Researcher: The target is UPF0102 protein EHV23_09580 from Burkholderiales: MAVASPQTPRQRAGQKAERRARSILEQAGLVFIAANVRYKLGEIDLVMREGPIIVFVEVRARASLGWGGAAGSIDGRKQQRIIRAAQLWMQAHCGSHGWPPCRFDVVAFEAGRMNWIQQAF

The starting nanobody, numbered sequentially, is: QVQLQESGGGLVQAGGSLRLSCAASGTTFIFNVMGWYRQAPGKERELVAGITELGITNYADSVKSRFTISRDNAKNTVYLQMNSLKPEDTAVYYCAASLNISFLRAYWGQGTQVTVSS

In silico complex, binder last:
Amino acid sequence: MAVASPQTPRQRAGQKAERRARSILEQAGLVFIAANVRYKLGEIDLVMREGPIIVFVEVRARASLGWGGAAGSIDGRKQQRIIRAAQLWMQAHCGSHGWPPCRFDVVAFEAGRMNWIQQAF
Amino acid sequence: QVQLQESGGGLVQAGGSLRLSCAASGTTFIFNVMGWYRQAPGKERELVAGITELGITNYADSVKSRFTISRDNAKNTVYLQMNSLKPEDTAVYYCAASLNISFLRAYWGQGTQVTVSS
Repeated sequence: MAVASPQTPRQRAGQKAERRARSILEQAGLVFIAANVRYKLGEIDLVMREGPIIVFVEVRARASLGWGGAAGSIDGRKQQRIIRAAQLWMQAHCGSHGWPPCRFDVVAFEAGRMNWIQQAF
Repeated sequence: QVQLQESGGGLVQAGGSLRLSCAASGTTFIFNVMGWYRQAPGKERELVAGITELGITNYADSVKSRFTISRDNAKNTVYLQMNSLKPEDTAVYYCAASLNISFLRAYWGQGTQVTVSS
């Protein structure tokens, strides 16, 4: 894995949002598993656990400007990339123990406010 | 609107084989995951096998190596080949399909009885 280049302002904002989302989810009782899971087919911002349920989280920073607040609306192509990354992650980490229940959440930051949408898709 | 129809169940002697099929109708989209659950009398419904649109499979430990799941995306159909059947495989088998890999909001079939006699 290559050493990261100097970060852009957008990259710094995204990392800050992800750290804040993780903290909020941990305060709500979720357990952190992994961050920034990347595959050729897609990526996942956060992987968390709530009891037996694996929670895949998409974090939306500043990308919701002008959205009107709909559930951090994620177009179908982005949803498919997240779902495909989750498939690969579960195959790598859960294959010998069956397929745990899972859900997909969105944590969106808009105008300084946080919106956590459980089972967003 | 979306309907899942199982077929292929029945009575079979231990050591025998059955092939279950489940066809989805009422839609043109391809489910991200399809699979099979089973429920024996007095027991909780349990996952038997699942298969994603990418062909990634998942099996319960109790059926690994004996059962094979496959799918035909063009026919929107999932199959379960069940070999070396045992009496403990006796159950109602339910087809499930979802637009993501979570069966929490899945479509379900009505079920097909599989009975394995000793």

Modeller: Every structure and outcome here is a computed prediction, not a measurement.

Researcher: The first design changes binder G to L at position 50, L to P at 54, I to F at 56 and N to P at 100. Keep or toss?

Modeller: Toss; predicted binding worsens. Neither this design nor the start docks convincingly, so contacts cannot explain why these CDR2 and CDR3 changes hurt.

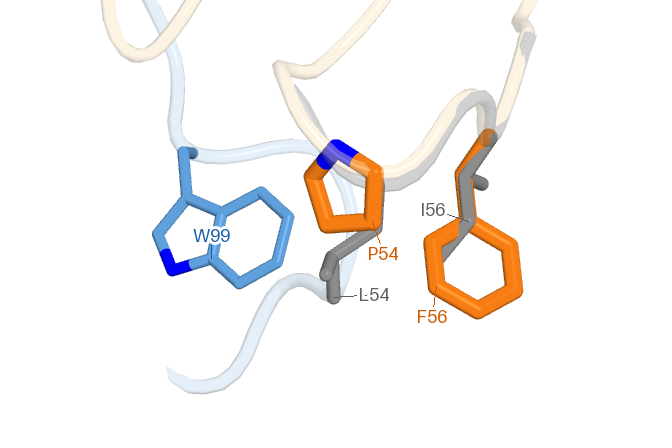
I56F and L54P with target W99, the old binder overlaid on the new pose (old side chains gray, new orange, target blue). In every panel, a dashed line is a polar contact in that particular model; the discussion ignores those that don't recur across predictions.

Researcher: Does E to D at position 53 compromise recognition of the target?

Modeller: No, predicted recognition improves, making this the current lead. In CDR2, D53 forms a salt bridge with target R84 and a hydrogen bond to Q87, both helical residues. The shorter side chain may position the same charge better.

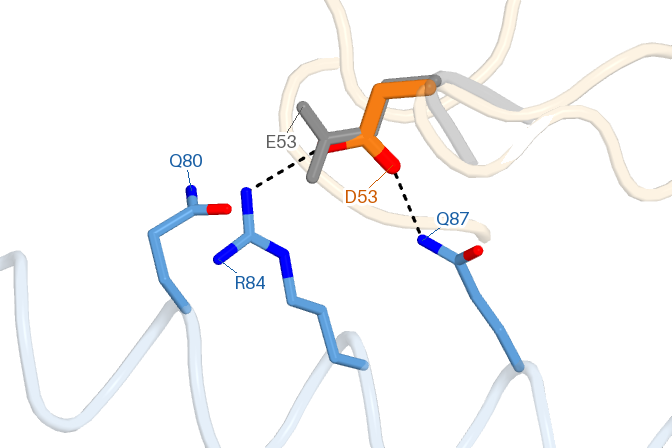
E53D with target Q80, R84 and Q87.

Researcher: What's the likely effect of V to W at position 33, T to E at 52, N to A at 58 and L to H at 104?

Modeller: Likely a large loss in binding, with no reliable pose. In the current lead, T52 hydrogen-bonds to target Q87, and both T52 and N58 rest against target W99. Disturbing them may matter, but no mutation is isolated.

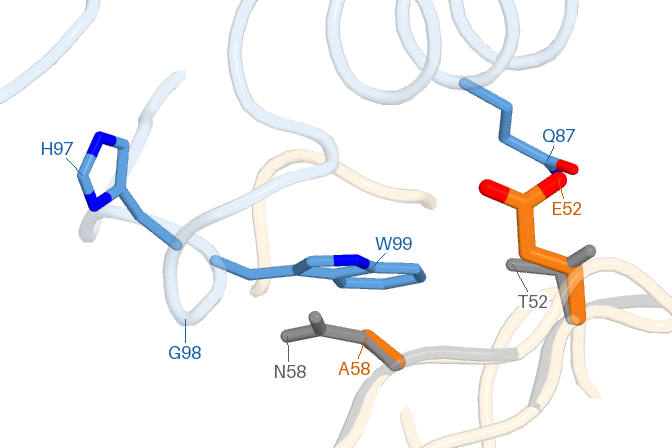
T52E and N58A overlaid on the earlier pose, with target Q87, G98 and W99.

Researcher: With I to N at position 101, does the nanobody bind more tightly than the current lead?

Modeller: No, far less tightly in the prediction. I101 in CDR3 nestles among target A86, Q87, W99, C102 and F104. A polar amide probably suits this largely hydrophobic patch poorly.

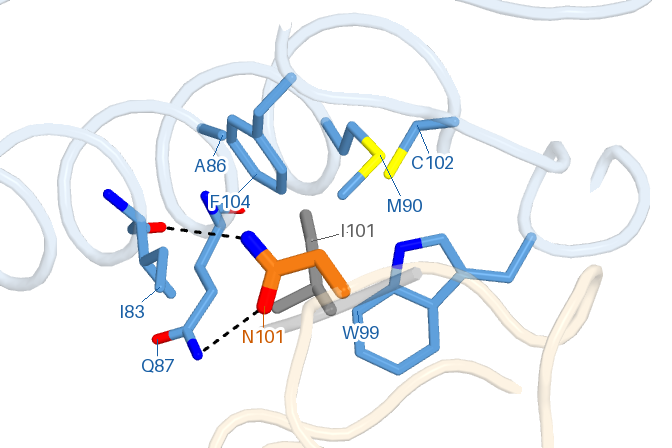
I101N with target A86, Q87, W99, C102 and F104.

Researcher: T to S at position 57, N to D at 58, L to M at 99 and R to D at 105: keep or toss?

Modeller: Toss; predicted binding falls sharply and docking becomes uncertain. Binder N58 lies against target G98 and W99, and binder R105 against target Q119. Added negative charges might be unwelcome there, though the effects cannot be separated.

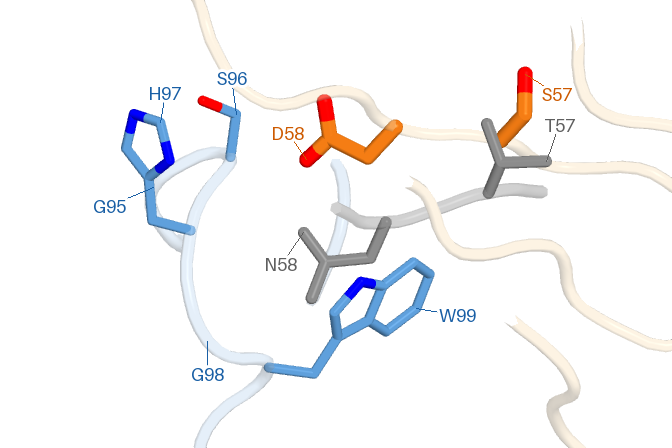
N58D and T57S with target H97, G98 and W99.

Researcher: Does D to I at position 53 compromise recognition?

Modeller: Yes, predicted recognition suffers. Isoleucine can form neither the salt bridge to target R84 nor the hydrogen bond to Q87, which may explain why no clear pose remains.

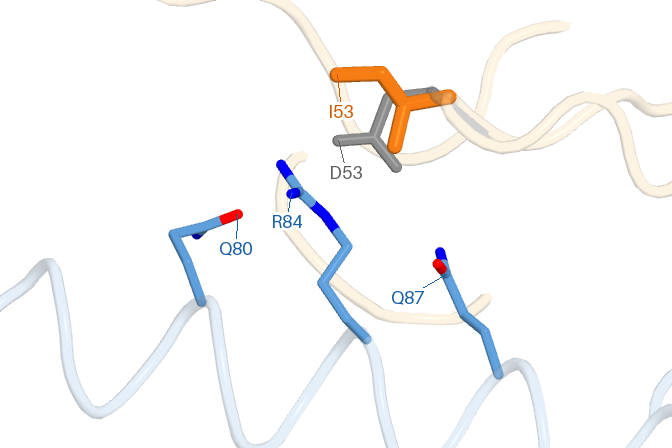
D53I with target Q80, R84 and Q87.

Researcher: What's the likely effect of T to R at position 52, N to R at 58, I to T at 101 and S to Y at 102?

Modeller: Likely no real change, so the current lead stays. The nanobody sits differently: both arginines meet target W99, its T101 meets target Q87, and its Y102 lies against target M90, Q91 and W99. The aromatic contacts may offset the lost isoleucine packing.

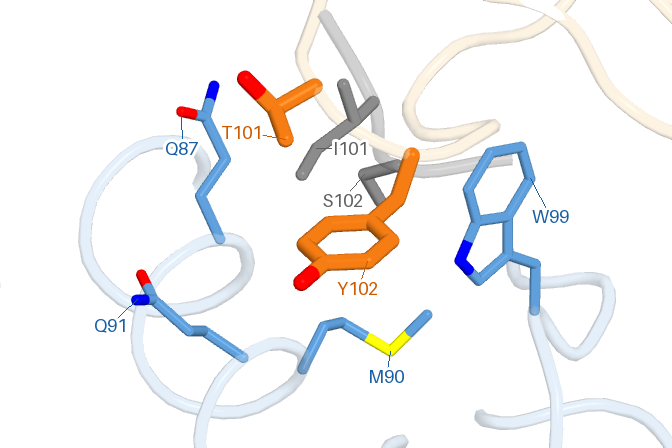
I101T and S102Y with target Q87, M90, Q91 and W99, the old binder overlaid on the new pose.

Researcher: With N to I at position 32, I to T at 56, N to G at 100 and S to Q at 102, is binding tighter?

Modeller: No, it is predicted to be much weaker, with no dependable pose. Binder N32, N100 and S102 hydrogen-bond to target Q80, the F121 backbone and the C102 backbone, respectively, while binder I56 touches target Q87 and Q91. Any of these changes could contribute.

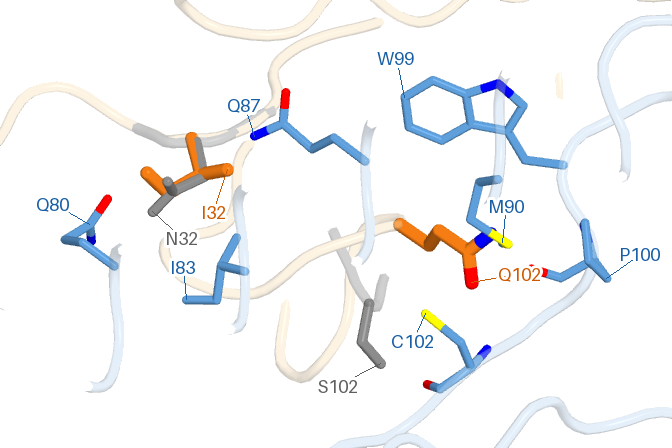
S102Q and N32I overlaid on the earlier pose, with target Q80, I83 and C102.

Researcher: L to F at position 54, N to S at 58, S to R at 102 and L to I at 104: keep or toss?

Modeller: Toss; modelled binding worsens greatly. Binder L54 fits against target L41, R84 and Q87, where a ring might crowd it, but the design has no settled pose and the other mutations may share the blame.

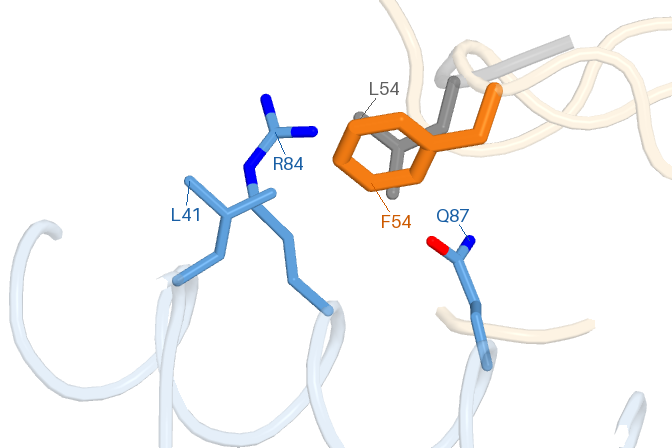
L54F with target L41, R84 and Q87.

Researcher: Does S to P at position 102 compromise recognition?

Modeller: Yes, severely, by prediction. The serine touches target strand residue C102 and hydrogen-bonds to its backbone. Proline cannot donate a hydrogen bond, and its ring may distort CDR3 beside binder I101.

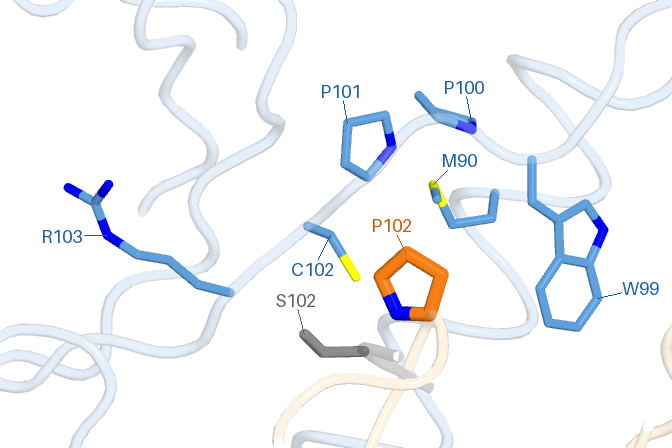
S102P overlaid on the earlier pose, with target W99, C102 and R103.

Researcher: What's the likely effect of L to S at position 54?

Modeller: Likely a large loss in binding. Small, polar serine probably cannot replace leucine's packing against target L41, R84 and Q87, and the nanobody's placement becomes uncertain.

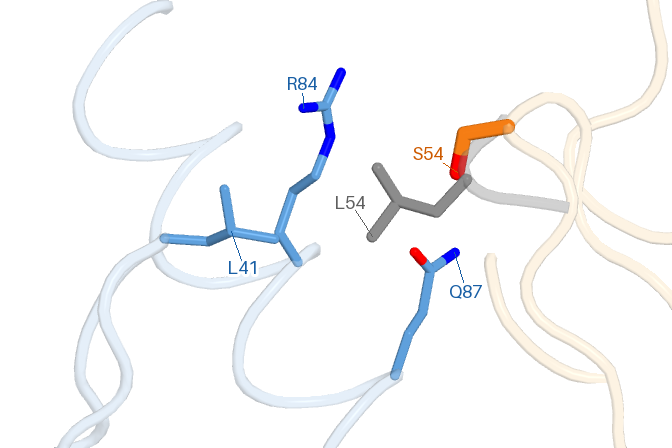
L54S with target L41, R84 and Q87.

Researcher: Does L to P at position 104 give tighter binding than the current lead?

Modeller: No, predicted binding is weaker, with no clear pose. The leucine only grazes target C102, R103 and Q119, so proline's constraint on the loop may matter more than lost contact.

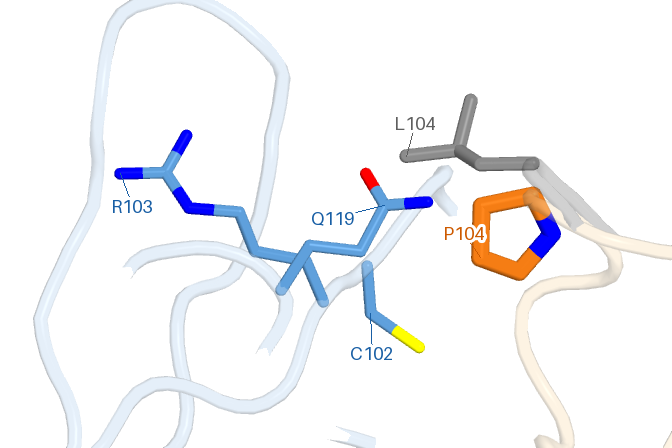
L104P overlaid on the earlier pose, with target C102, R103 and Q119.

Researcher: N to T at position 32, I to M at 51, G to R at 55 and R to Y at 105: keep or toss?

Modeller: Keep; predicted binding improves, and all four join D53 in the current lead. In CDR1, position 32 trades its hydrogen bond to target Q80 for light contact with I83 and Q87. Binder M51, R55 and Y105 make no consistent contact. Position 105 gives up target Q119, and binder S102 loses its bond to the target backbone. The contacts do not explain the gain.

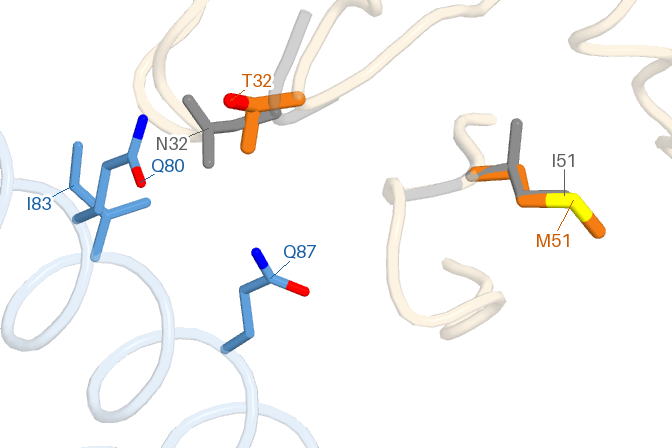
N32T and I51M with target Q80, I83 and Q87.

Researcher: Does F to M at position 103 compromise recognition?

Modeller: No, predicted recognition is essentially unaffected, and the current lead stays. Neither side chain engages the target steadily. Elsewhere, binder S102 gains contact with target F104, while binder L54 loses target R84.

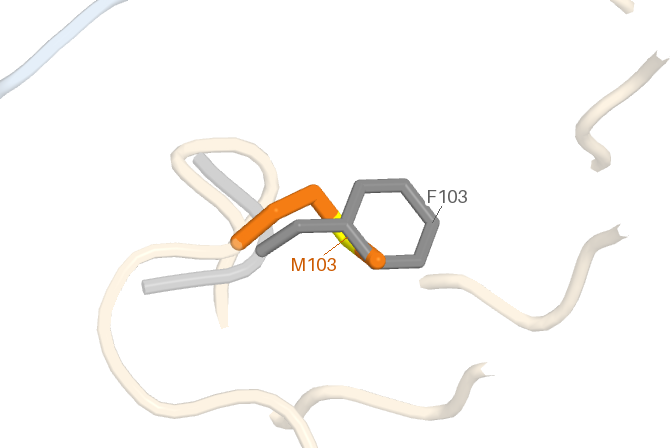
F103M, with no target residue near enough to draw.

Researcher: What's the likely effect of L to Y at position 54?

Modeller: Likely a steep loss in binding, with no convincing pose. Tyrosine may be too bulky for leucine's place against target L41, R84 and Q87. Together with the serine result, this suggests a preference for a medium-sized aliphatic side chain.

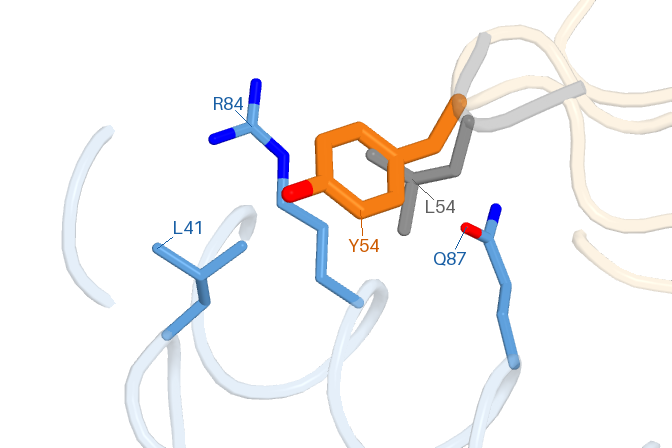
L54Y with target L41, R84 and Q87.

Researcher: With D to R at position 53, I to F at 56, Y to N at 59 and I to M at 101, is binding tighter?

Modeller: No, it is computed to be far weaker. In the current lead, D53 hydrogen-bonds to target Q87, both isoleucines touch that glutamine, and binder Y59 makes backbone hydrogen bonds with target S96 and G98. Reversing the charge near target R84 or reshaping the packing could each hurt.

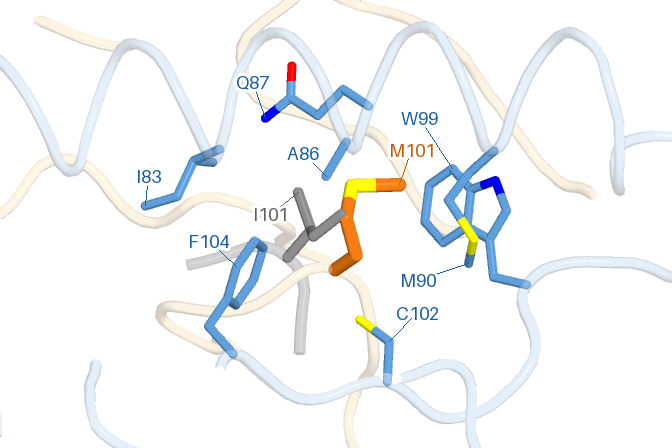
I101M with target A86, Q87, C102 and F104.

Researcher: G to N at position 50: keep or toss?

Modeller: Keep; predicted binding improves, so N50 enters the current lead. Neither residue has lasting target contact, but binder S102 now meets target F104. The benefit may be indirect, perhaps through loop positioning.

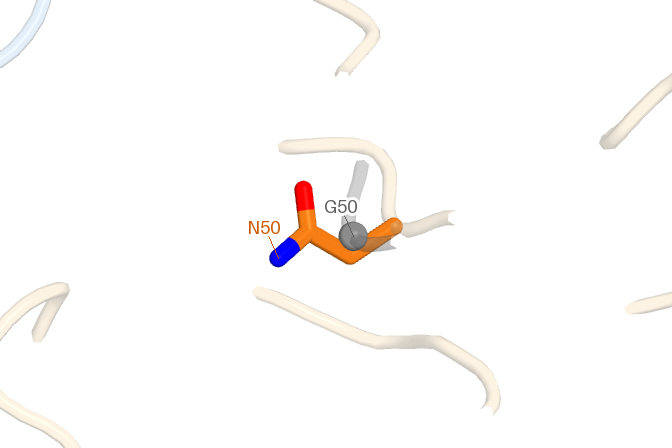
G50N, with no target residue near enough to draw.

Researcher: On this background, does F to M at position 103 tighten binding?

Modeller: No, predicted binding is about as tight, so F103 stays. The position again makes no steady contact, although this time binder S102 loses its contact with target F104.

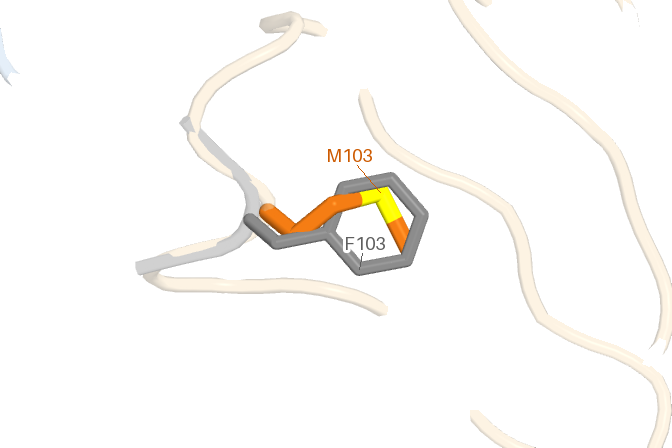
F103M, with no target residue close enough to show.

Researcher: Which design is best overall?

Modeller: The one carrying N to T at position 32, G to N at 50, I to M at 51, E to D at 53, G to R at 55 and R to Y at 105. Its predicted binding is far better than the start's, with moderate confidence in the interface: QVQLQESGGGLVQAGGSLRLSCAASGTTFIFTVMGWYRQAPGKERELVANMTDLRITNYADSVKSRFTISRDNAKNTVYLQMNSLKPEDTAVYYCAASLNISFLYAYWGQGTQVTVSS

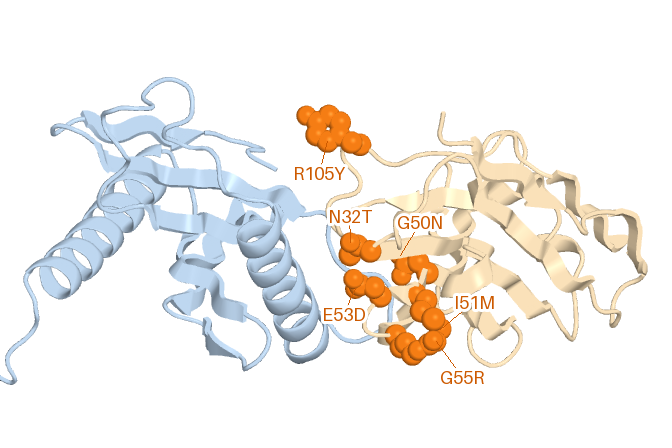
The final complex, target pale blue and binder pale orange, with side chains that differ from the start as orange spheres.

Researcher: What does this target want from a binder?

Modeller: The predictions favor CDR2 and CDR3 gathered around target helix residue Q87 and loop residue W99. In CDR2, that means short polar T52 and D53 hydrogen-bonding to target Q87, aliphatic L54 and I56 lying along the helix, and N58 bonding to target W99. Framework D61 adds a hydrogen bond to target H97.

In CDR3, they favor hydrophobic I101 against target A86, W99 and F104, flanked by binder N100, which bonds to the target's F121 backbone, and a small serine at 102.

Single mutations argue against isoleucine or glutamate at binder position 53, serine or tyrosine at 54, asparagine at 101, and proline at 102 or 104. The preferences at 52, 56, 58, 61 and 100 are less certain, since no design changes them alone.